Client: The target is chemosensory protein 1 from Endopterygota, or possibly one domain of it. Its sequence is: MKCLTIAALLFVAGLSIAEKYTDKYDNIDVDEILENRKLLVPYIKCVLDEGRCTPDGKELKAHIKDGMQTACAKCTDKQKVSARKIVKHIKQHEADYWEQMKAKYDPKDEFKEIYEGFLAGQN

The starting binder is a nanobody, numbered sequentially along the chain and not by an antibody scheme: EVQLVESGGGLVQPGGSLTLSCAASGFTGIPLIMAWYRQAPGKKRELVAFIILGGNIYYMDSVKGRFTISRDNAKNSVYLQMNSLRAEDTAVYYCAAKSSSQTDFSWGQGTLVTVSS

Here is the predicted structure of the unmutated complex.
Amino acid sequence: MKCLTIAALLFVAGLSIAEKYTDKYDNIDVDEILENRKLLVPYIKCVLDEGRCTPDGKELKAHIKDGMQTACAKCTDKQKVSARKIVKHIKQHEADYWEQMKAKYDPKDEFKEIYEGFLAGQN
Amino acid sequence: EVQLVESGGGLVQPGGSLTLSCAASGFTGIPLIMAWYRQAPGKKRELVAFIILGGNIYYMDSVKGRFTISRDNAKNSVYLQMNSLRAEDTAVYYCAAKSSSQTDFSWGQGTLVTVSS
């Protein structure tokens, strides 16, 4: 029967897909936020535990550590694009905040090549 | 309890080959990322290679074309095939892995690779 063939193919292929983060907030206009520092800074303060979090900011904060450590393995494709865009902007225009984020989430500098490799995977 | 056990280290001449293995146990799911790090005496531990579940592979520049990382998800194992070994590859090699249920990476005890005439 065809069911045995399908099971054998799945076993041989080794397709074990990790569960993704929620996509509930994937339609947020990231460009609008990055273009307006008054919109951006509250998110930065949220993830640094220096201010209140909106629901989408709380979701972002909950996954920063795992994303940095796993090269965004649980990110949706849209989240990967957004993450690269956001971090590029913060590194270029909010360098002090970027250093604080690194100090909070990778204080031993153990995962730099993992998340920098992820960040470099776009043009 | 999560455990990572490396094997395959040893003494090898320059230009030689070794295969490192790491068997992972105690994970409640398949690791999202598996990696090899190394630490030479007096140096900082550095990432050698990683492999993402269903995804990308990374190599540090000095090992590209010489080392190959692979994983066997059914055995929760990761391998590092090391070819064309050089003296600067001498180090303790550590396996590291993280699943979706973990907050932090798990680390192995390390296996020594010595490249010497």

What is the site like?

Consultant: It is largely helical. On the target, Thr70, Ala71, Phe111, Ile114 and Gly117 offer a mostly nonpolar surface, accompanied by charged residues such as Lys65, Asp66, Lys80 and Glu110. All structures and outcomes here are computed, not measured, so experiments could tell a different story.

Client: How does the nanobody fare with L53H+F105N?

Consultant: That mutant scores far below the starting design, our first incumbent. Originally, binder Leu53 in CDR2 rests against target Ser16, and binder Phe105 in CDR3 against target Gln69 and Phe111. With both made polar, no reliable pose emerges. Lost nonpolar contact is a plausible cause, though neither change is isolated.

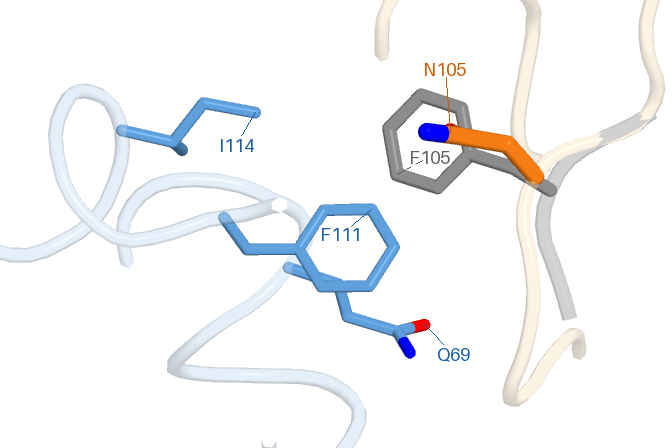
F105N overlaid on the earlier pose, with the old side chain gray, the new one orange, and target Gln69, Phe111 and Ile114 blue. These views use one predicted model apiece and draw its polar contacts as dashes; the text goes by what most predictions agree on, which may be fewer bonds.

Client: What about K98T+F105H?

Consultant: It also scores far below the incumbent. Binder Lys98 in CDR3 forms a salt bridge with target Asp66 and a hydrogen bond with target Gln69. Threonine lacks its charge and reach, while histidine is more polar than the phenylalanine it replaces. The mutant cannot be placed with confidence, and either change could be responsible.

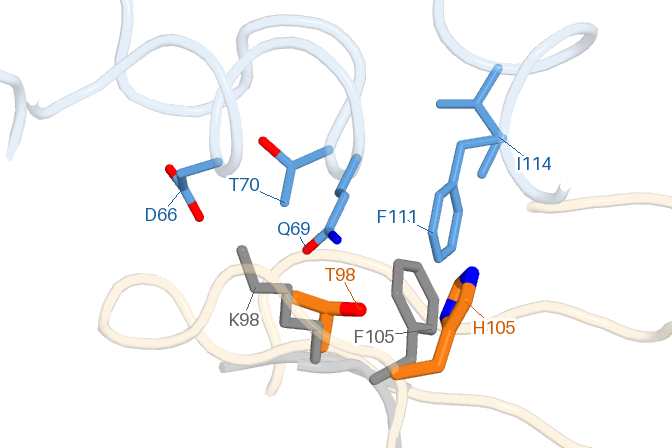
K98T+F105H overlaid on the earlier pose, near target Asp66, Gln69 and Phe111.

Client: And F105I alone?

Consultant: This scores above the starting design and becomes the incumbent. Binder Ile105 keeps the contact with target Phe111 but gives up Gln69. Elsewhere, binder Leu47 gains target Ile114, binder Phe50 gains target Gly117, and binder Asn56 hydrogen bonds to target Lys80. Meanwhile binder Tyr37, Ser100 and Asp104 lose their links to target Glu110, Lys74 and Lys65, respectively. Perhaps a smaller but still hydrophobic side chain lets CDR2 settle more closely.

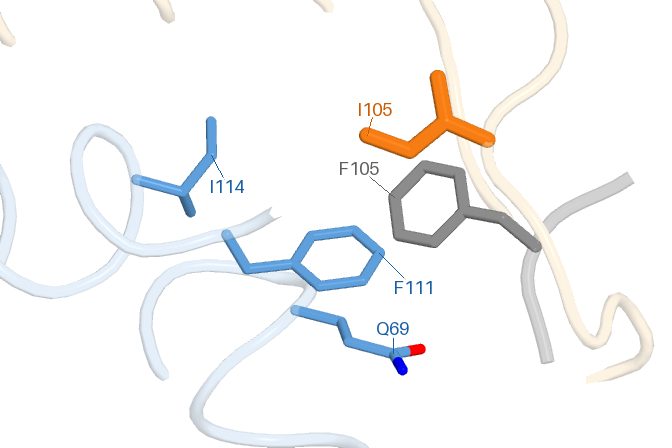
F105I beside target Gln69, Phe111 and Ile114.

Client: With that carried forward, what does I33L+S100A do?

Consultant: The pair scores below the incumbent. In CDR1, binder Leu33 meets target Thr70 and Ile114 just as isoleucine does. Binder Ser100 only grazes target Lys74, and alanine only grazes that residue and target Asp66. These similar contacts do not explain the drop.

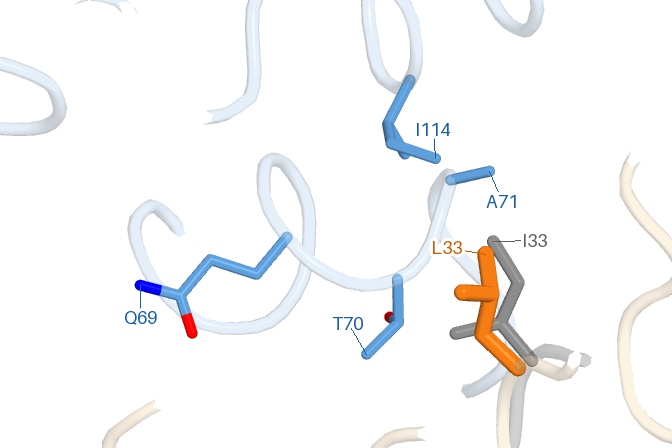
I33L beside target Thr70 and Ile114.

Client: How about F50Q+N56Y?

Consultant: It scores far below the incumbent. Binder Phe50 lies across target Ala71, Ile114 and Gly117, while binder Asn56 bonds to target Lys80 and touches Asn123. The mutant has no dependable pose. Glutamine probably suits that nonpolar patch poorly, but the bulky tyrosine may contribute too.

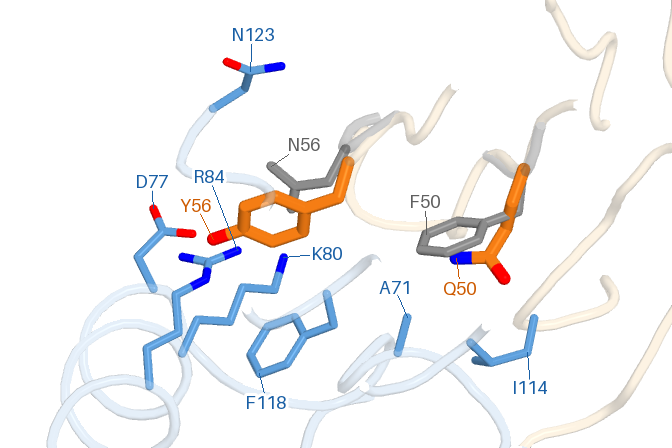
F50Q+N56Y overlaid on the earlier pose, near target Ala71, Lys80, Ile114 and Asn123.

Client: What happens with F50N+Y58N?

Consultant: Again the mutant scores far below the incumbent. It removes both the binder's Phe50 ring and its Tyr58 ring, which covers target Gly117, and its placement becomes uncertain. Glycine leaves a flat spot on a helix that a ring can cover, and small polar asparagines likely cannot do the same.

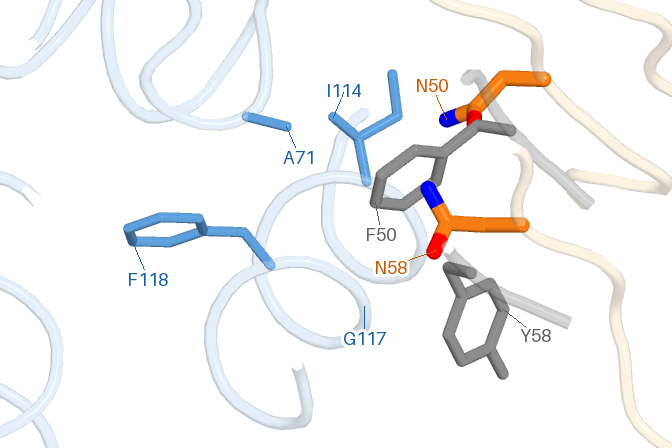
F50N+Y58N with target Ala71, Ile114 and Gly117.

Client: And N56D+T103D?

Consultant: That scores above the incumbent, and both changes are kept. Binder Asp56 turns the hydrogen bond with target Lys80 into a salt bridge, though the contact with target Asn123 goes. Binder Asp103 makes a backbone hydrogen bond with target Gln69, which threonine merely brushes. Charge pairing is an appealing explanation, but the credit cannot be divided.

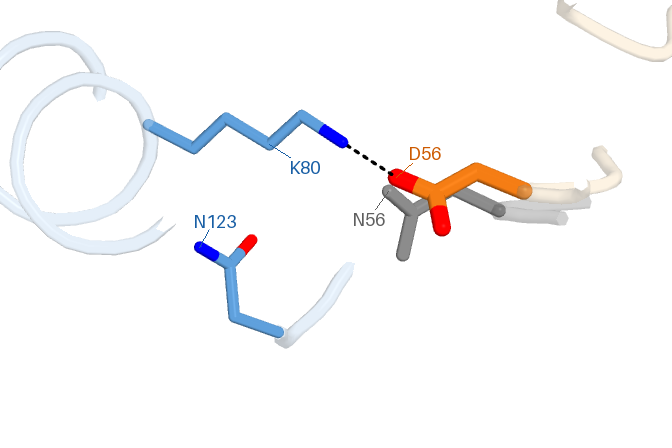
N56D beside target Lys80 and Asn123.

Client: What does I33W+D56F give?

Consultant: A mutant that scores far below the new incumbent. Binder Trp33 retains target Thr70 and Ile114 and adds a hydrogen bond to the backbone of Gln69, while binder Lys98 gains target Phe111. Binder Phe56 exchanges the salt bridge for contact with target Phe118 and Gly121. The lost charge pair or the added bulk may outweigh those new contacts.

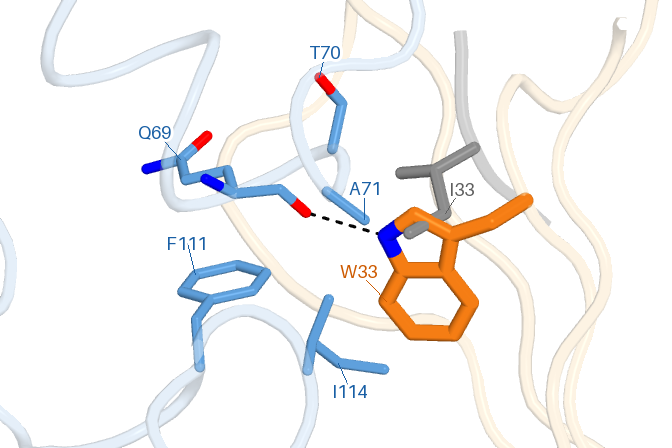
I33W among target Gln69, Thr70, Phe111 and Ile114.

Client: How does L53I compare?

Consultant: It scores about level with the incumbent, which stays. Either side chain at binder position 53 leans on target Ala18, suggesting that this loop contact is not sensitive to where the side chain branches.

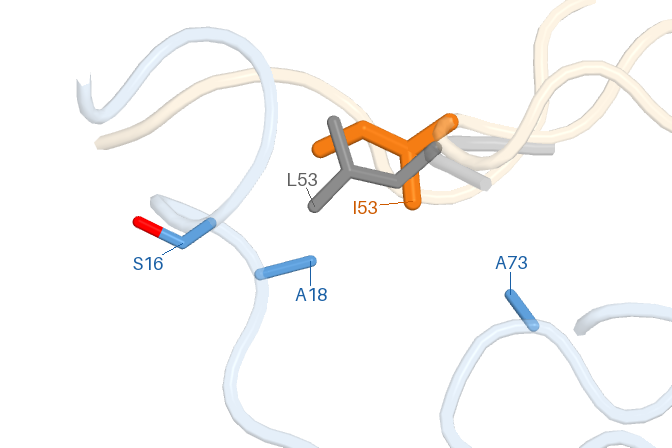
L53I near target Ser16, Ala18 and Ala73.

Client: And F50S?

Consultant: This single change scores far below the incumbent. Serine makes no lasting contact where phenylalanine spans target Ala71, Ile114 and Gly117. Binder Tyr58 also loses target Gly117, although binder Ile105 gains a backbone hydrogen bond with target Gln69. Here the cost belongs to binder position 50, whose ring seems to support neighbouring contacts as well as its own.

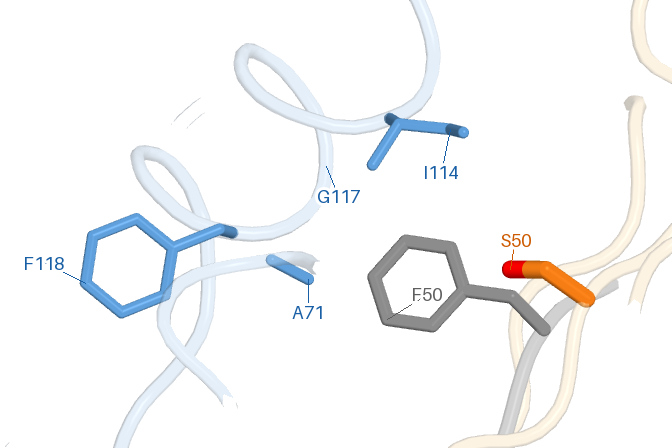
F50S facing target Ala71, Ile114 and Gly117.

Client: What about I33L+D103Q?

Consultant: The mutant and the incumbent score about the same, so neither change is kept. Binder Leu33 preserves the contacts with target Thr70 and Ile114. Binder Gln103 loses the backbone bond and only skims target Lys65 and Gln69, while binder Ser100 gains a hydrogen bond to target Asp66. The loss and gain may offset each other.

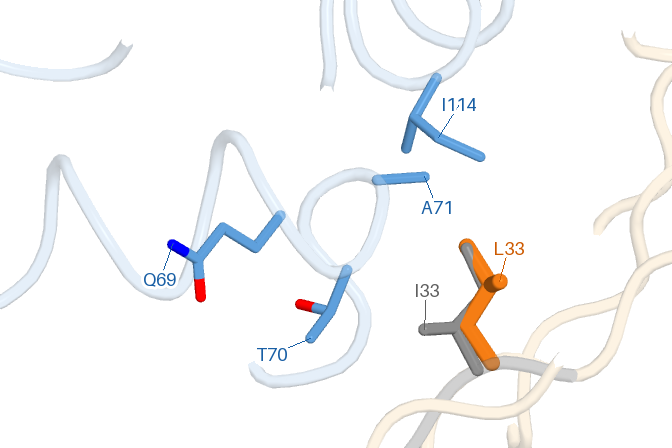
I33L with target Gln69, Thr70, Ala71 and Ile114.

Client: Where does I33F+F50Q land?

Consultant: It scores far below the incumbent. Binder Ile33 and Phe50 both touch target Ile114, and replacing them leaves no trustworthy pose. A ring added at binder position 33 apparently does not make up for the one removed at 50.

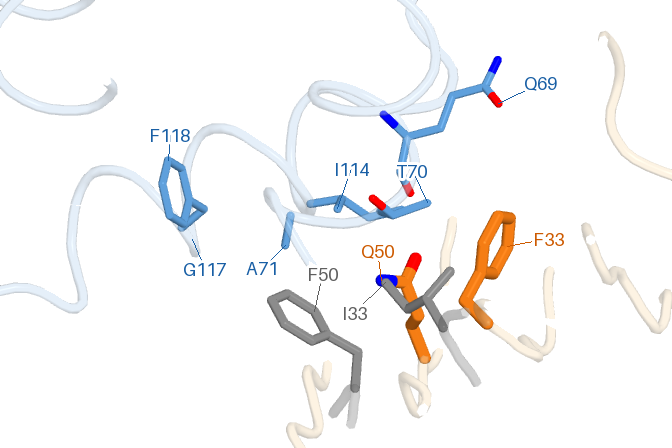
I33F+F50Q near target Thr70, Ala71, Ile114 and Gly117.

Client: What if the change is F50L?

Consultant: Leucine, too, scores far below the incumbent. It scarcely reaches target Ala71 and Ile114 and misses Gly117. Binder Leu47 and Leu53 lose target Ile114 and Ala18, respectively, though binder Lys98 gains target Phe111. Hydrophobicity alone seems insufficient here, and the patch probably needs the ring's broad, flat face.

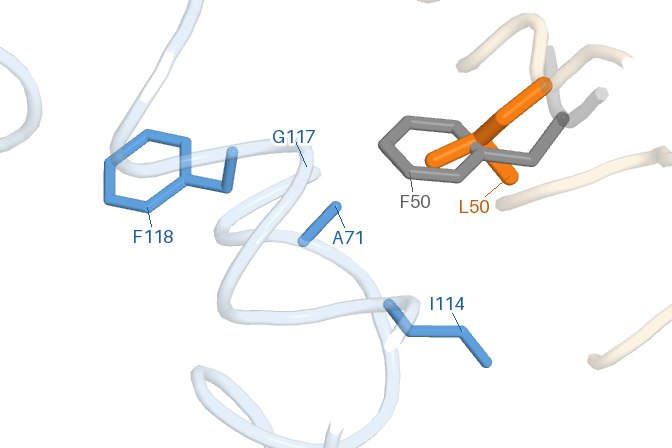
F50L facing target Ala71, Ile114 and Gly117.

Client: And L53D+Y58L?

Consultant: Together they score far below the incumbent. Binder Asp53 keeps only a faint contact with target Ala18, whereas binder Leu58 still covers target Gly117. Binder Phe50 loses that glycine, binder Leu47 loses its backbone hydrogen bond with target Glu113, and binder Met60 comes against that glutamate. A charge beside alanine could be costly, as could the missing ring.

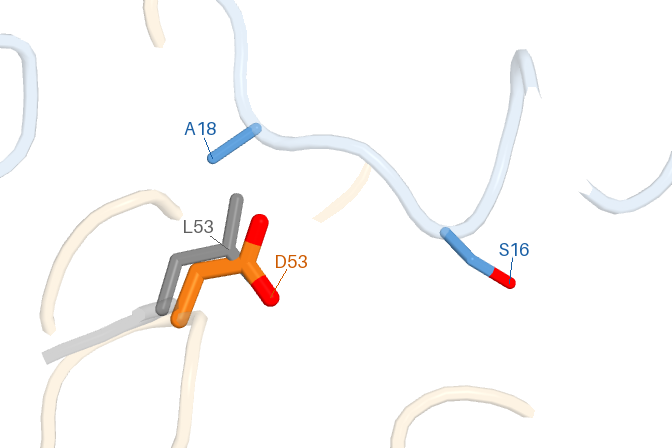
L53D beside target Ser16 and Ala18.

Client: How does L53I+S100T do?

Consultant: It scores roughly even with the incumbent and is not adopted. Binder Ile53 maintains the contact with target Ala18. Binder Ser100 lightly touches target Asp66 and Lys74, and threonine lightly touches just the aspartate, so little changes at the interface.

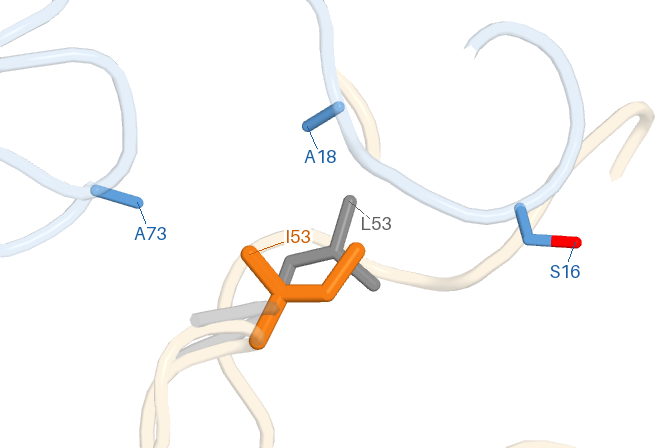
L53I with target Ser16, Ala18 and Ala73.

Client: What comes of I33V+K98Y?

Consultant: That mutant scores far below the incumbent. The shorter binder Val33 keeps target Thr70 but loses Ile114. Binder Tyr98 lies against target Phe111 and Ile114, abandoning lysine's salt bridge to target Asp66 and hydrogen bond to Gln69. Binder Leu53 also loses target Ala18. The reduced reach, the lost polar bonds or both may account for it.

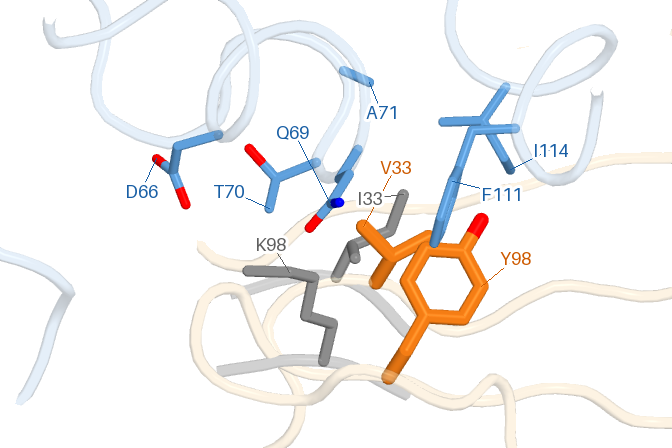
I33V+K98Y among target Asp66, Gln69, Thr70, Phe111 and Ile114.

Client: And I33E by itself?

Consultant: It scores far below the incumbent. Binder Ile33 nestles against target Thr70 and Ile114, and with glutamate there is no convincing pose. The likely reason is the cost of burying a charge against a mostly nonpolar surface.

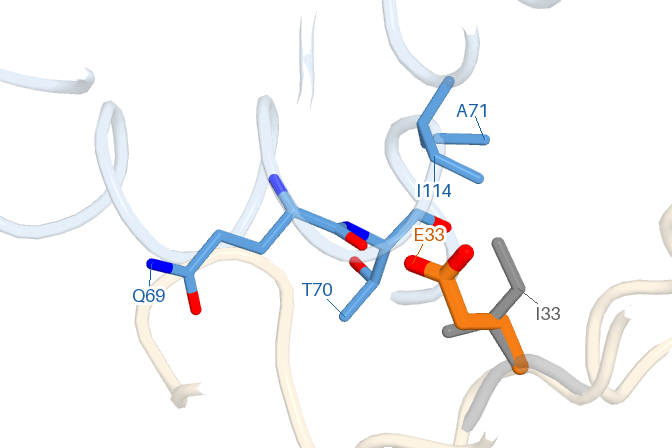
I33E overlaid on the earlier pose, near target Thr70 and Ile114.

Client: What about I33L+D104T?

Consultant: This scores above the incumbent and replaces it. Binder Leu33 holds the same target residues, Thr70 and Ile114. Binder Thr104 hydrogen bonds to target Glu110, where aspartate has no stable partner. Binder Ile105 also gains contact and a backbone hydrogen bond with that glutamate, and binder Lys98 gains target Phe111, while binder Leu47 loses target Ile114. Removing a negative charge near glutamate plausibly helps, especially as the other I33L mutants show no gain, but D104T is never tested alone.

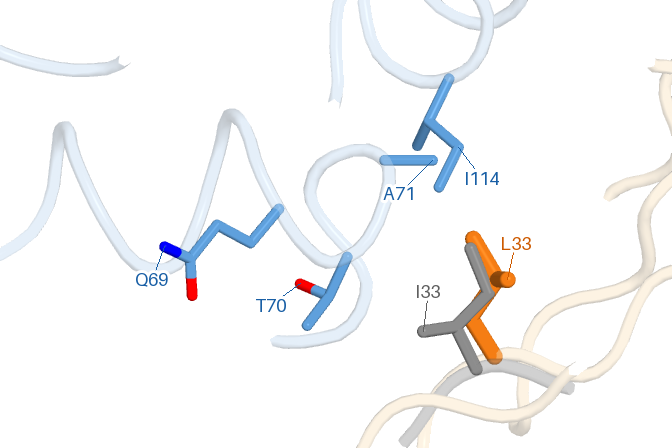
I33L next to target Thr70, Ala71 and Ile114.

Client: Which design is best overall?

Consultant: The one carrying I33L+N56D+T103D+D104T+F105I. It scores far above the start, and its interface is predicted with confidence. Its sequence is: EVQLVESGGGLVQPGGSLTLSCAASGFTGIPLLMAWYRQAPGKKRELVAFIILGGDIYYMDSVKGRFTISRDNAKNSVYLQMNSLRAEDTAVYYCAAKSSSQDTISWGQGTLVTVSS

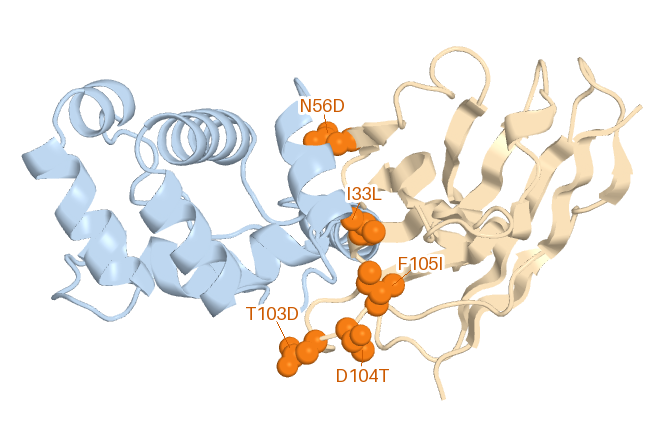
The whole final complex, with the target pale blue, the binder pale orange and the side chains that differ from the start as orange spheres.

Client: So what does this target want from a binder?

Consultant: The predictions favor a closely fitted nonpolar core. That means phenylalanine at binder position 50 over target Ala71, Ile114 and Gly117, leucine or isoleucine at binder position 33 against target Thr70 and Ile114, and isoleucine at binder position 105 against target Phe111. Binder position 53 accepts leucine or isoleucine, and binder Tyr58 seems worth keeping, though it is never changed alone.

Around that core, they favor matched polar partners: binder Asp56 with target Lys80, binder Lys98 with target Gln69, binder Ser100 with target Asp66, binder Asp103 with target Lys65, and binder Thr104 with target Glu110. The evidence for these comes from paired changes, so each is less certain.

They most clearly disfavor a smaller, nonaromatic side chain at binder position 50 and a negative charge at 33. With less certainty, they also argue against polar side chains at binder positions 53 and 105, and against bulky rings at 33, 56 and 98, even where those add contacts.